The starting design is an 87-residue helical minibinder that lays its second and third helices against a bacterial DUF4258 domain-containing protein.

Target sequence: MSGGEAQGERRLRITEAHLHPHLRTRMHQRGLTLEEIERVMNEGWEAPDAKPGTWGRVLVFPYGREWEGQYFEEKEVRVYYKLTPEGIVLLTAIARYGKGFLRREE

Starting binder: MDEVFRELLRLAAEFFELYRELGPAATPENVLFKHHLEYQVEELDDMRRRAKTPRARREFEADARELIAIVKIDIELAKEDLRRANQ

This is the structural model for those sequences.
Amino acid sequence: MSGGEAQGERRLRITEAHLHPHLRTRMHQRGLTLEEIERVMNEGWEAPDAKPGTWGRVLVFPYGREWEGQYFEEKEVRVYYKLTPEGIVLLTAIARYGKGFLRREE
Amino acid sequence: MDEVFRELLRLAAEFFELYRELGPAATPENVLFKHHLEYQVEELDDMRRRAKTPRARREFEADARELIAIVKIDIELAKEDLRRANQ
């Protein structure tokens, strides 16, 4: 890992430093974790509903447990972000709990 | 309701002016908040325009007051950063 080899692919690391405290609070309230955000950014597909000048990514997770006292099979996570010269800025993240979410947009 | 959004806009303008004055001296935290605030103000404006029920209006006001509290904090941090940059 730290060998510094010719590992050409880029995998984003998402840390607390990418999140303003206001967004971190909102993510916690929505049941979102940094691991989920990171997976969305690295493994997700394009979210076409991002506002002009922003981008979005989507990933659907198996869930199979309760959220706020109700059972859900799946969790869809959308992350909206902006590209700046200083790097990626996370703007917001949304969780939806349910079933039958579309995998990959056409 | 409109009063809370006008207060938010006034505070946002104050932060953006401090950010402009910082220029190259802006910290990574200043840059992060600048983008966050731009996004959140637009989101709240959309929410304000779509809020048609008393419940929706209360949710808008709560969110706006929360962001106002955060902007006040980041304004004070930016003022401190500007003082350091001028030393």

Binder helix 2 runs from the target's His18, His20 and His22 across strand residues Lys82, Val89 and Leu91 to Lys51 in a loop. Helix 3 meets target His20, His22 and Arg26. All structures and outcomes here are computational predictions, with no experimental check. Each step swaps binder residues in the best design so far, called the reference.

The first step combines Glu42Lys and Glu66Lys. On helix 2, Glu42 only grazes target Lys51, while Glu66 on helix 3 rests against target His22 and forms a salt bridge with Arg26. The pair is predicted to destabilize the complex severely and is dropped. The variant cannot be placed reliably, so its contacts are unknown, but new lysines facing basic target residues would plausibly be repelled.

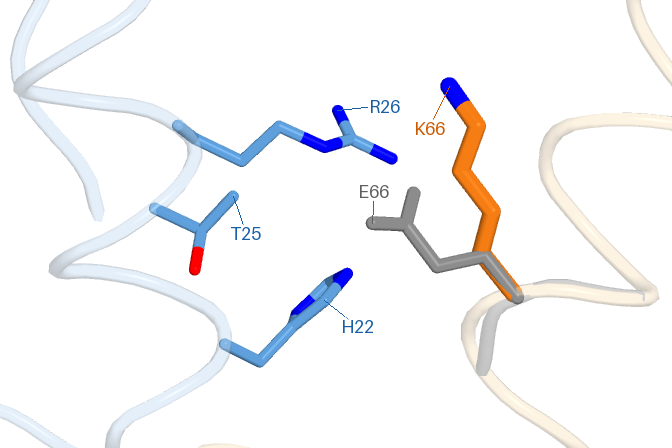
Glu66Lys overlaid on the reference pose, with the old side chain gray, the new one orange, and target His22, Thr25 and Arg26 blue. Only one of the repeated predictions is pictured each time, with dashes for its possible hydrogen bonds; the text counts only contacts that most of the models share.

Next comes Glu66Lys alone, replacing the same partner of target His22 and Arg26. It is predicted to destabilize the complex, and the reference stands. Again no dependable binding mode emerges. Reversing the charge beside Arg26 probably costs something by itself, and the larger loss in the previous step suggests that Lys42 adds to it.

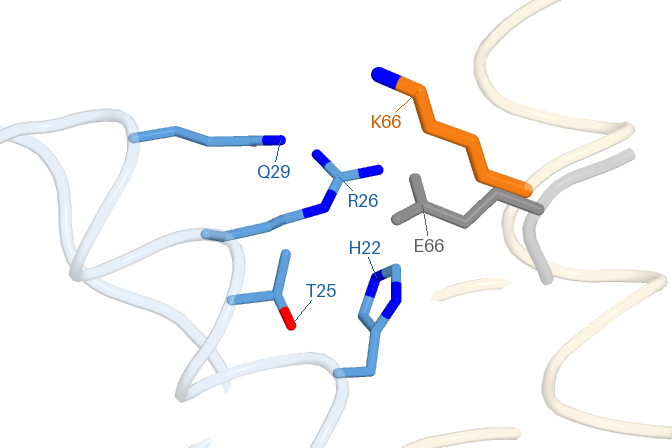
Glu66Lys with target His22, Thr25, Arg26 and Gln29.

Val31Tyr and Tyr39Phe both fall on helix 2, where Val31 touches target Glu86 and Tyr39 lies over target Leu91 and Thr92. The prediction is a less stable complex, so neither is kept. The binder's position is too uncertain to show whether the cause is added bulk at 31, the missing hydroxyl at 39, or both.

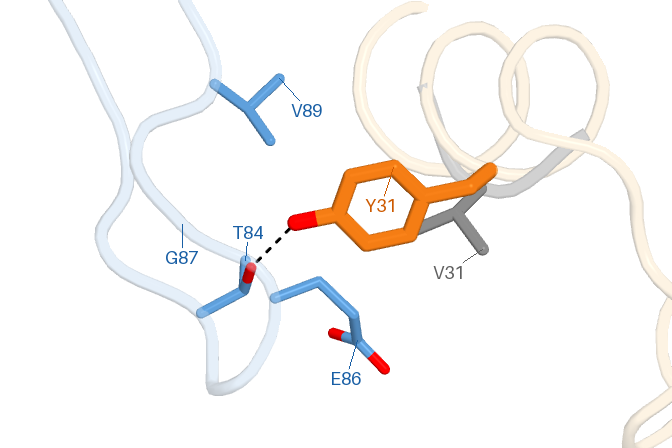
Val31Tyr with target Thr84, Glu86, Gly87 and Val89.

Glu29Arg reverses the charge of a helix 2 residue that has no consistent contact with the target. This swap is predicted to stabilize the complex greatly, and the variant becomes the reference. Arg29 lies against target Pro21. Nearby, binder Asp74 settles against target His20 while binder His36 loses touch with it. Arginine's long side chain may help by covering the proline ring, and the change of charge may also contribute.

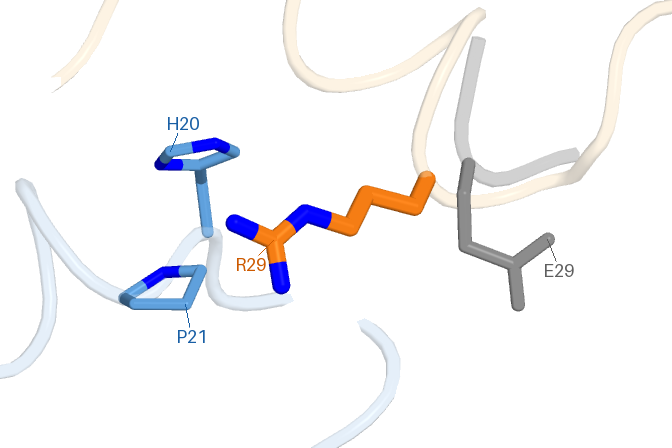
Glu29Arg beside target His20 and Pro21.

Leu32Ile alters a helix 2 side chain that, in the current reference, touches only target His18. A large stabilization is predicted, and Ile32 is carried forward with Arg29. The isoleucine reaches target His18, Leu19, His20 and Val89, and binder His36 regains its contact with His20. Leucine and isoleucine are the same size, so the gain probably comes from shape: branching closer to the backbone seems to suit this patch.

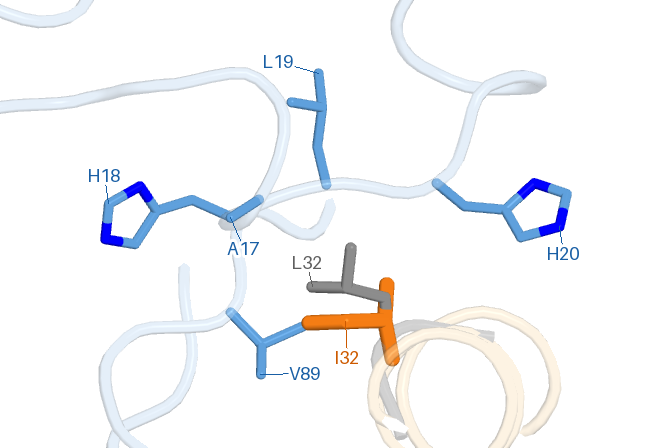
Leu32Ile among target Ala17, His18, Leu19, His20 and Val89.

Arg29Ser shortens the residue covering target Pro21, and Asp74Leu replaces a helix 3 residue that hydrogen bonds to target His20. Together they are predicted to destabilize the complex sharply, and both are discarded. There is no trustworthy arrangement to inspect. Serine may be too short to cover the proline, and leucine's side chain cannot hydrogen bond, but this step does not separate the effects.

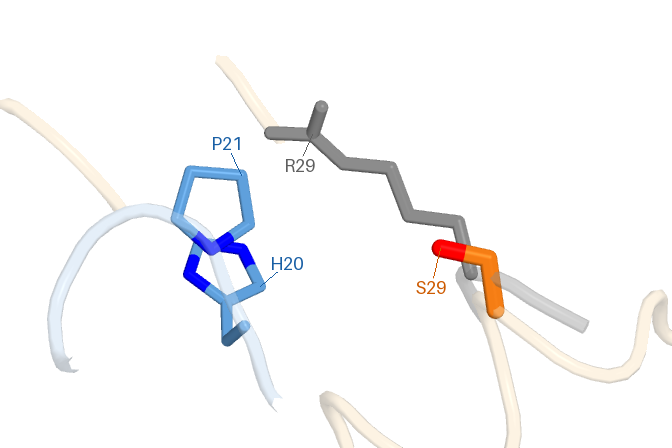
Arg29Ser overlaid on the reference pose, with target His20 and Pro21.

The next step pairs Phe33Asp with Glu43Arg on helix 2. Phe33 leans on target His20, and Glu43 forms a salt bridge with target Lys51. The complex is predicted to be far less stable, leaving the reference as it is. The new contacts cannot be assigned. Loss of the ring against His20 and a positive charge facing Lys51 are both plausible causes.

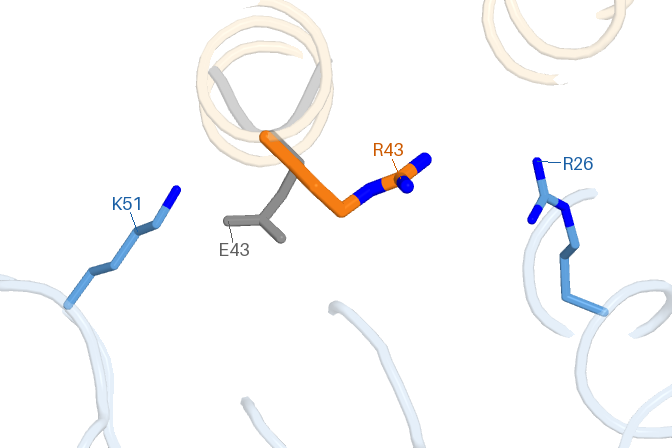
Glu43Arg overlaid on the reference pose, with target Arg26 and Lys51.

Arg29Glu returns the residue on target Pro21 to its starting identity, now with Ile32 present. The reversal is predicted to destabilize the complex strongly, so Arg29 stays. Glu29 finds no lasting partner, and binder Ile32 loses target His18 and Leu19. New contacts elsewhere with target His22 and Arg26 do not compensate. Arg29 appears to help seat this end of helix 2, including Ile32.

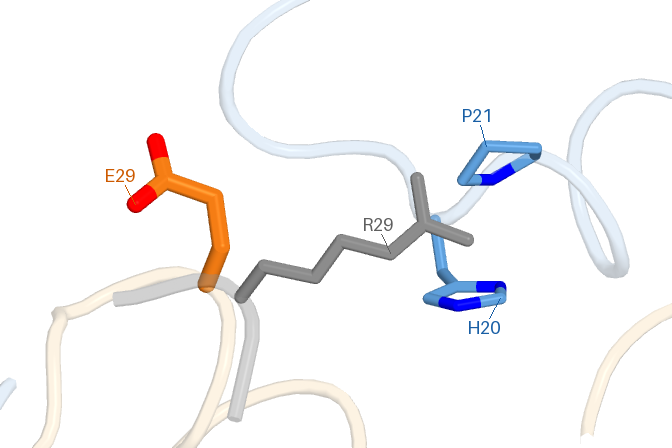
Arg29Glu beside target His20 and Pro21.

Glu42Gly and Asp46Glu change helix 2 near target Lys51, which Glu42 brushes and Asp46 holds in a salt bridge. Predicted stability is about the same, and the swaps are not adopted. Gly42 makes no regular contact, while Glu46 preserves the bridge. The flexible lysine can probably accommodate either length of acid, and the side chain at 42 seems dispensable.

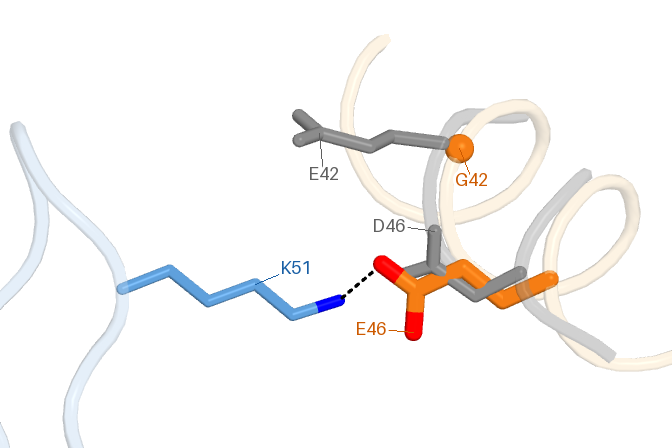
Asp46Glu and Glu42Gly near target Lys51.

His36Tyr and Ile70Phe enlarge a residue on each of the contacting helices. His36 touches target His20, His22 and Leu23 and hydrogen bonds to His22, which Ile70 also touches. The pair is predicted to stabilize the complex, and both join the reference. Tyr36 keeps the old contacts, reaches target Leu91 and hydrogen bonds to the backbone of Leu23. Phe70 spreads across target His20, Pro21 and His22. Binder Glu66 gains hydrogen bonds to target His22 and Gln29, although binder Glu38 loses its salt bridge with target Lys82. Fuller coverage around His22 is the likely benefit, but this step cannot credit either swap alone.

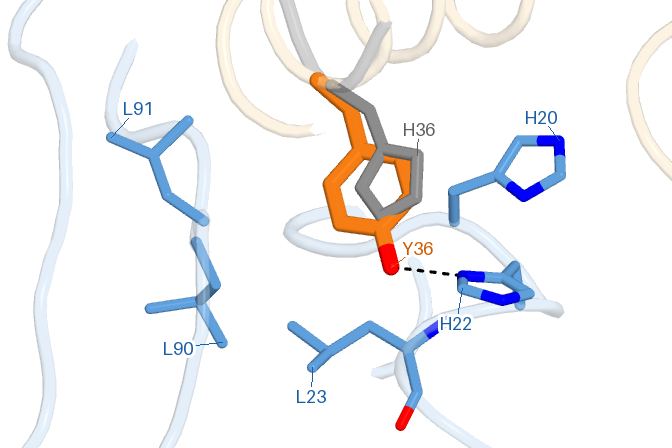
His36Tyr among target His20, His22, Leu23, Leu90 and Leu91.

Tyr36His comes with Phe70Tyr, replacing the tyrosine bonded to the backbone of target Leu23 and adding a hydroxyl to the ring over target His20, Pro21 and His22. Little changes in predicted stability, so the reference holds. His36 gives up the backbone bond and the contact with target Leu91. Tyr70 adds a hydrogen bond to target Thr25, and the bridge from binder Glu38 to target Lys82 returns. Histidine may be adequate at 36 when position 70 is aromatic.

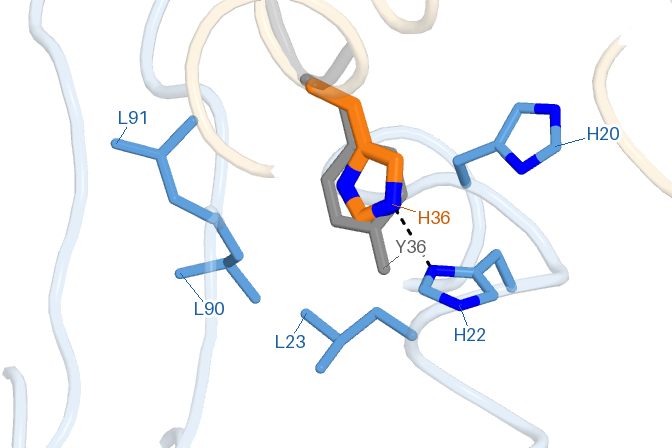
Tyr36His among target His20, His22, Leu23, Leu90 and Leu91.

Phe70Tyr then appears alone, on the same ring over target His20, Pro21 and His22. It is predicted neither to stabilize nor to destabilize the complex appreciably, and Phe70 remains. The tyrosine keeps those contacts and again bonds to target Thr25. That bond may only repay the cost of taking the hydroxyl out of water.

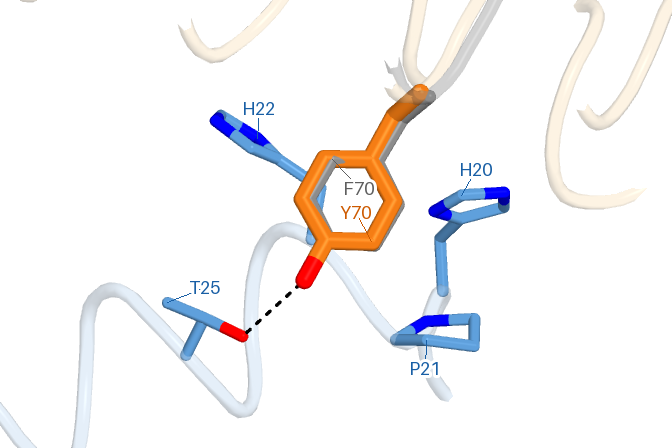
Phe70Tyr with target His20, Pro21, His22 and Thr25.

Val31Arg puts a positive charge where valine touches Glu86 in a target loop. The modelled complex is about as stable as before, and the swap is set aside. Arg31 lies against Glu86 without forming a salt bridge, so it seems to do much the same job as valine.

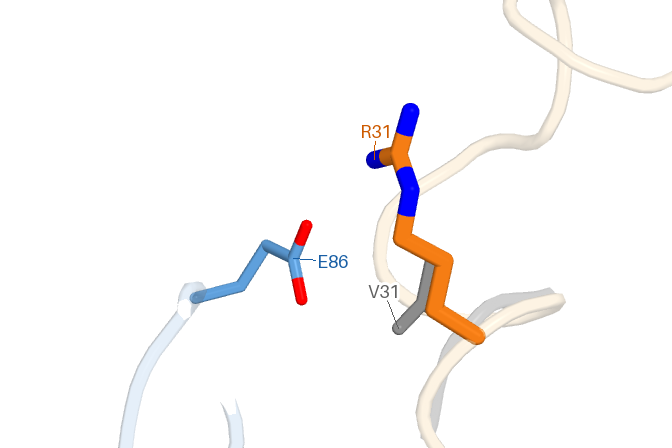
Val31Arg beside target Glu86.

On helix 3, Asp63Tyr replaces an acid that forms a salt bridge with target Arg26. The predicted effect is neutral, and Asp63 is retained. Tyr63 rests against target His22 and Arg26, suggesting that contact from the ring roughly makes up for the lost charge pair.

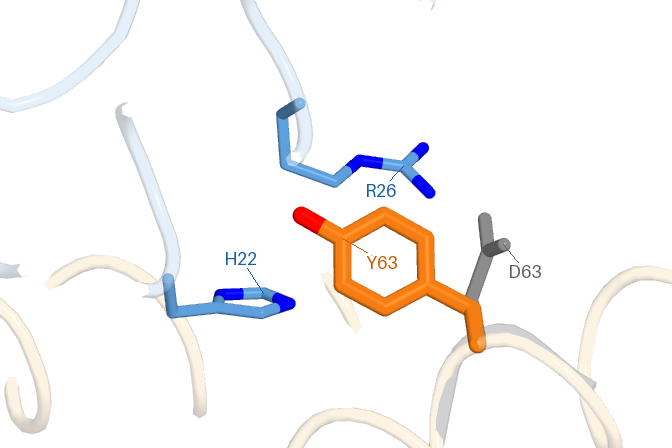
Asp63Tyr with target His22 and Arg26.

Glu66Asp shortens the acid that bridges to target Arg26 and hydrogen bonds to target His22 and Gln29. Predicted stability stays level, and the reference keeps Glu66. Asp66 retains only the hydrogen bond to His22. The salt bridge therefore seems dispensable here, and the earlier loss with lysine may owe more to introducing a positive charge.

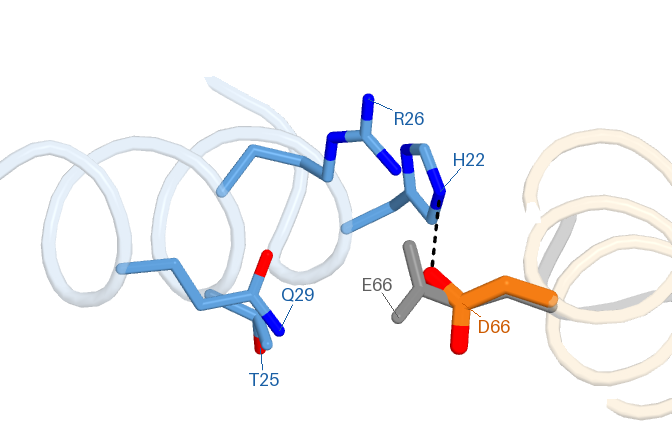
Glu66Asp with target His22, Thr25, Arg26 and Gln29.

Phe70Ile removes the ring from target His20, Pro21 and His22 while leaving binder Tyr36 in place. No clear change in stability is predicted, and Phe70 stays. Ile70 touches only His22, and Tyr36 loses its bond to the backbone of target Leu23, while binder Glu38 regains target Lys82. Taken with the earlier variants, this suggests that either tyrosine at 36 or an aromatic ring at 70 supplies most of the benefit.

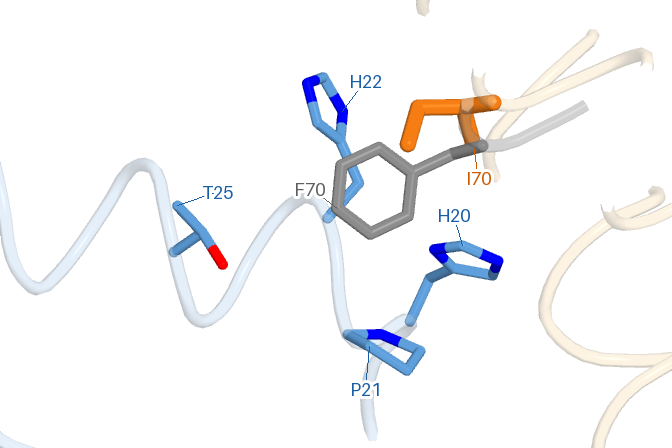
Phe70Ile with target His20, Pro21, His22 and Thr25.

Val31Arg returns together with Asp74Asn. Val31 touches target Glu86, and Asp74 both rests against and hydrogen bonds to target His20. The combination is predicted to destabilize the complex and is not kept. Arg31 now forms a salt bridge with Glu86, and Asn74 keeps only the hydrogen bond. Binder Arg29 leaves target Pro21, and binder Ile32 shifts from target His18 and Leu19 to Ala17. Since Val31Arg alone is neutral, the lost charge at 74 is the likelier cause, though the swaps may act jointly.

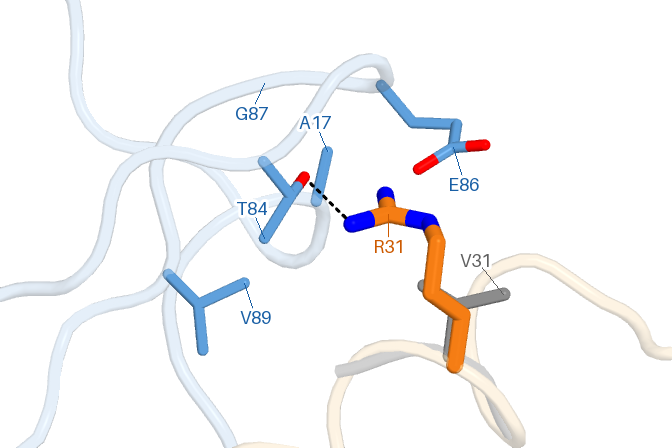
Val31Arg with target Ala17, Thr84, Glu86, Gly87 and Val89.

Glu43Gln takes the charge off a helix 2 residue that forms a salt bridge with target Lys51. The complex is predicted to be about equally stable, and the reference is unchanged. Gln43 hydrogen bonds to Lys51, which is probably enough while binder Asp46 supplies a negative charge nearby.

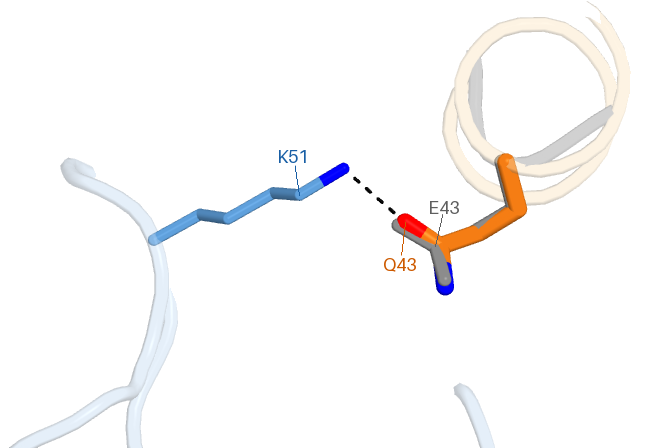
Glu43Gln beside target Lys51.

The best design of the series carries Glu29Arg, Leu32Ile, His36Tyr and Ile70Phe. Its complex is predicted to be far more stable than that of the starting design, and its interface is modelled with confidence.

Final binder: MDEVFRELLRLAAEFFELYRELGPAATPRNVIFKHYLEYQVEELDDMRRRAKTPRARREFEADARELIAFVKIDIELAKEDLRRANQ

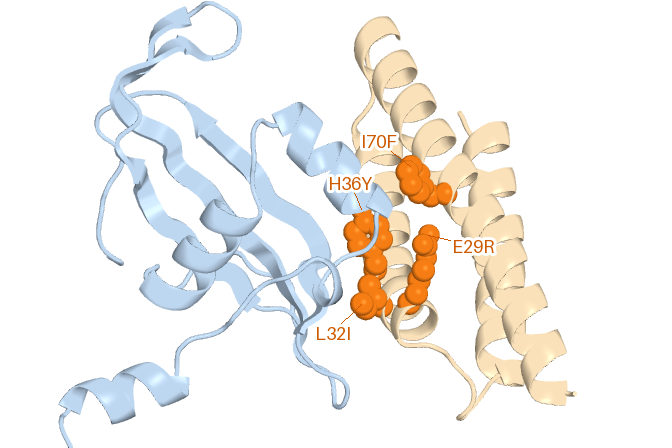
The final complex, with the target pale blue, the binder pale orange, and side chains that differ from the start as orange spheres.

For this target, the predictions favor a binder that closely covers the stretch from His18 to Leu23. The clearest preferences are arginine at binder position 29, against target Pro21, and isoleucine at 32, reaching from target His18 to Val89. Around target His22 they favor tyrosine at binder position 36 or an aromatic ring at 70, with little extra from having both. Binder Phe33 and Asp74, both on target His20, look worth preserving, although that evidence comes from paired swaps. Binder His35 and Tyr39 cover the target's strands, but neither is varied alone.

Near target Arg26 and Lys51, the predictions allow more freedom: an acid or tyrosine at binder position 63, either acid at 46 and 66, and glutamate or glutamine at 43. An added hydrogen bond or salt bridge does not reliably raise predicted stability. The predictions argue against glutamate at 29 and lysine at 66 and, less certainly, against positive charge at 42 or 43 and loss of the acid at 74.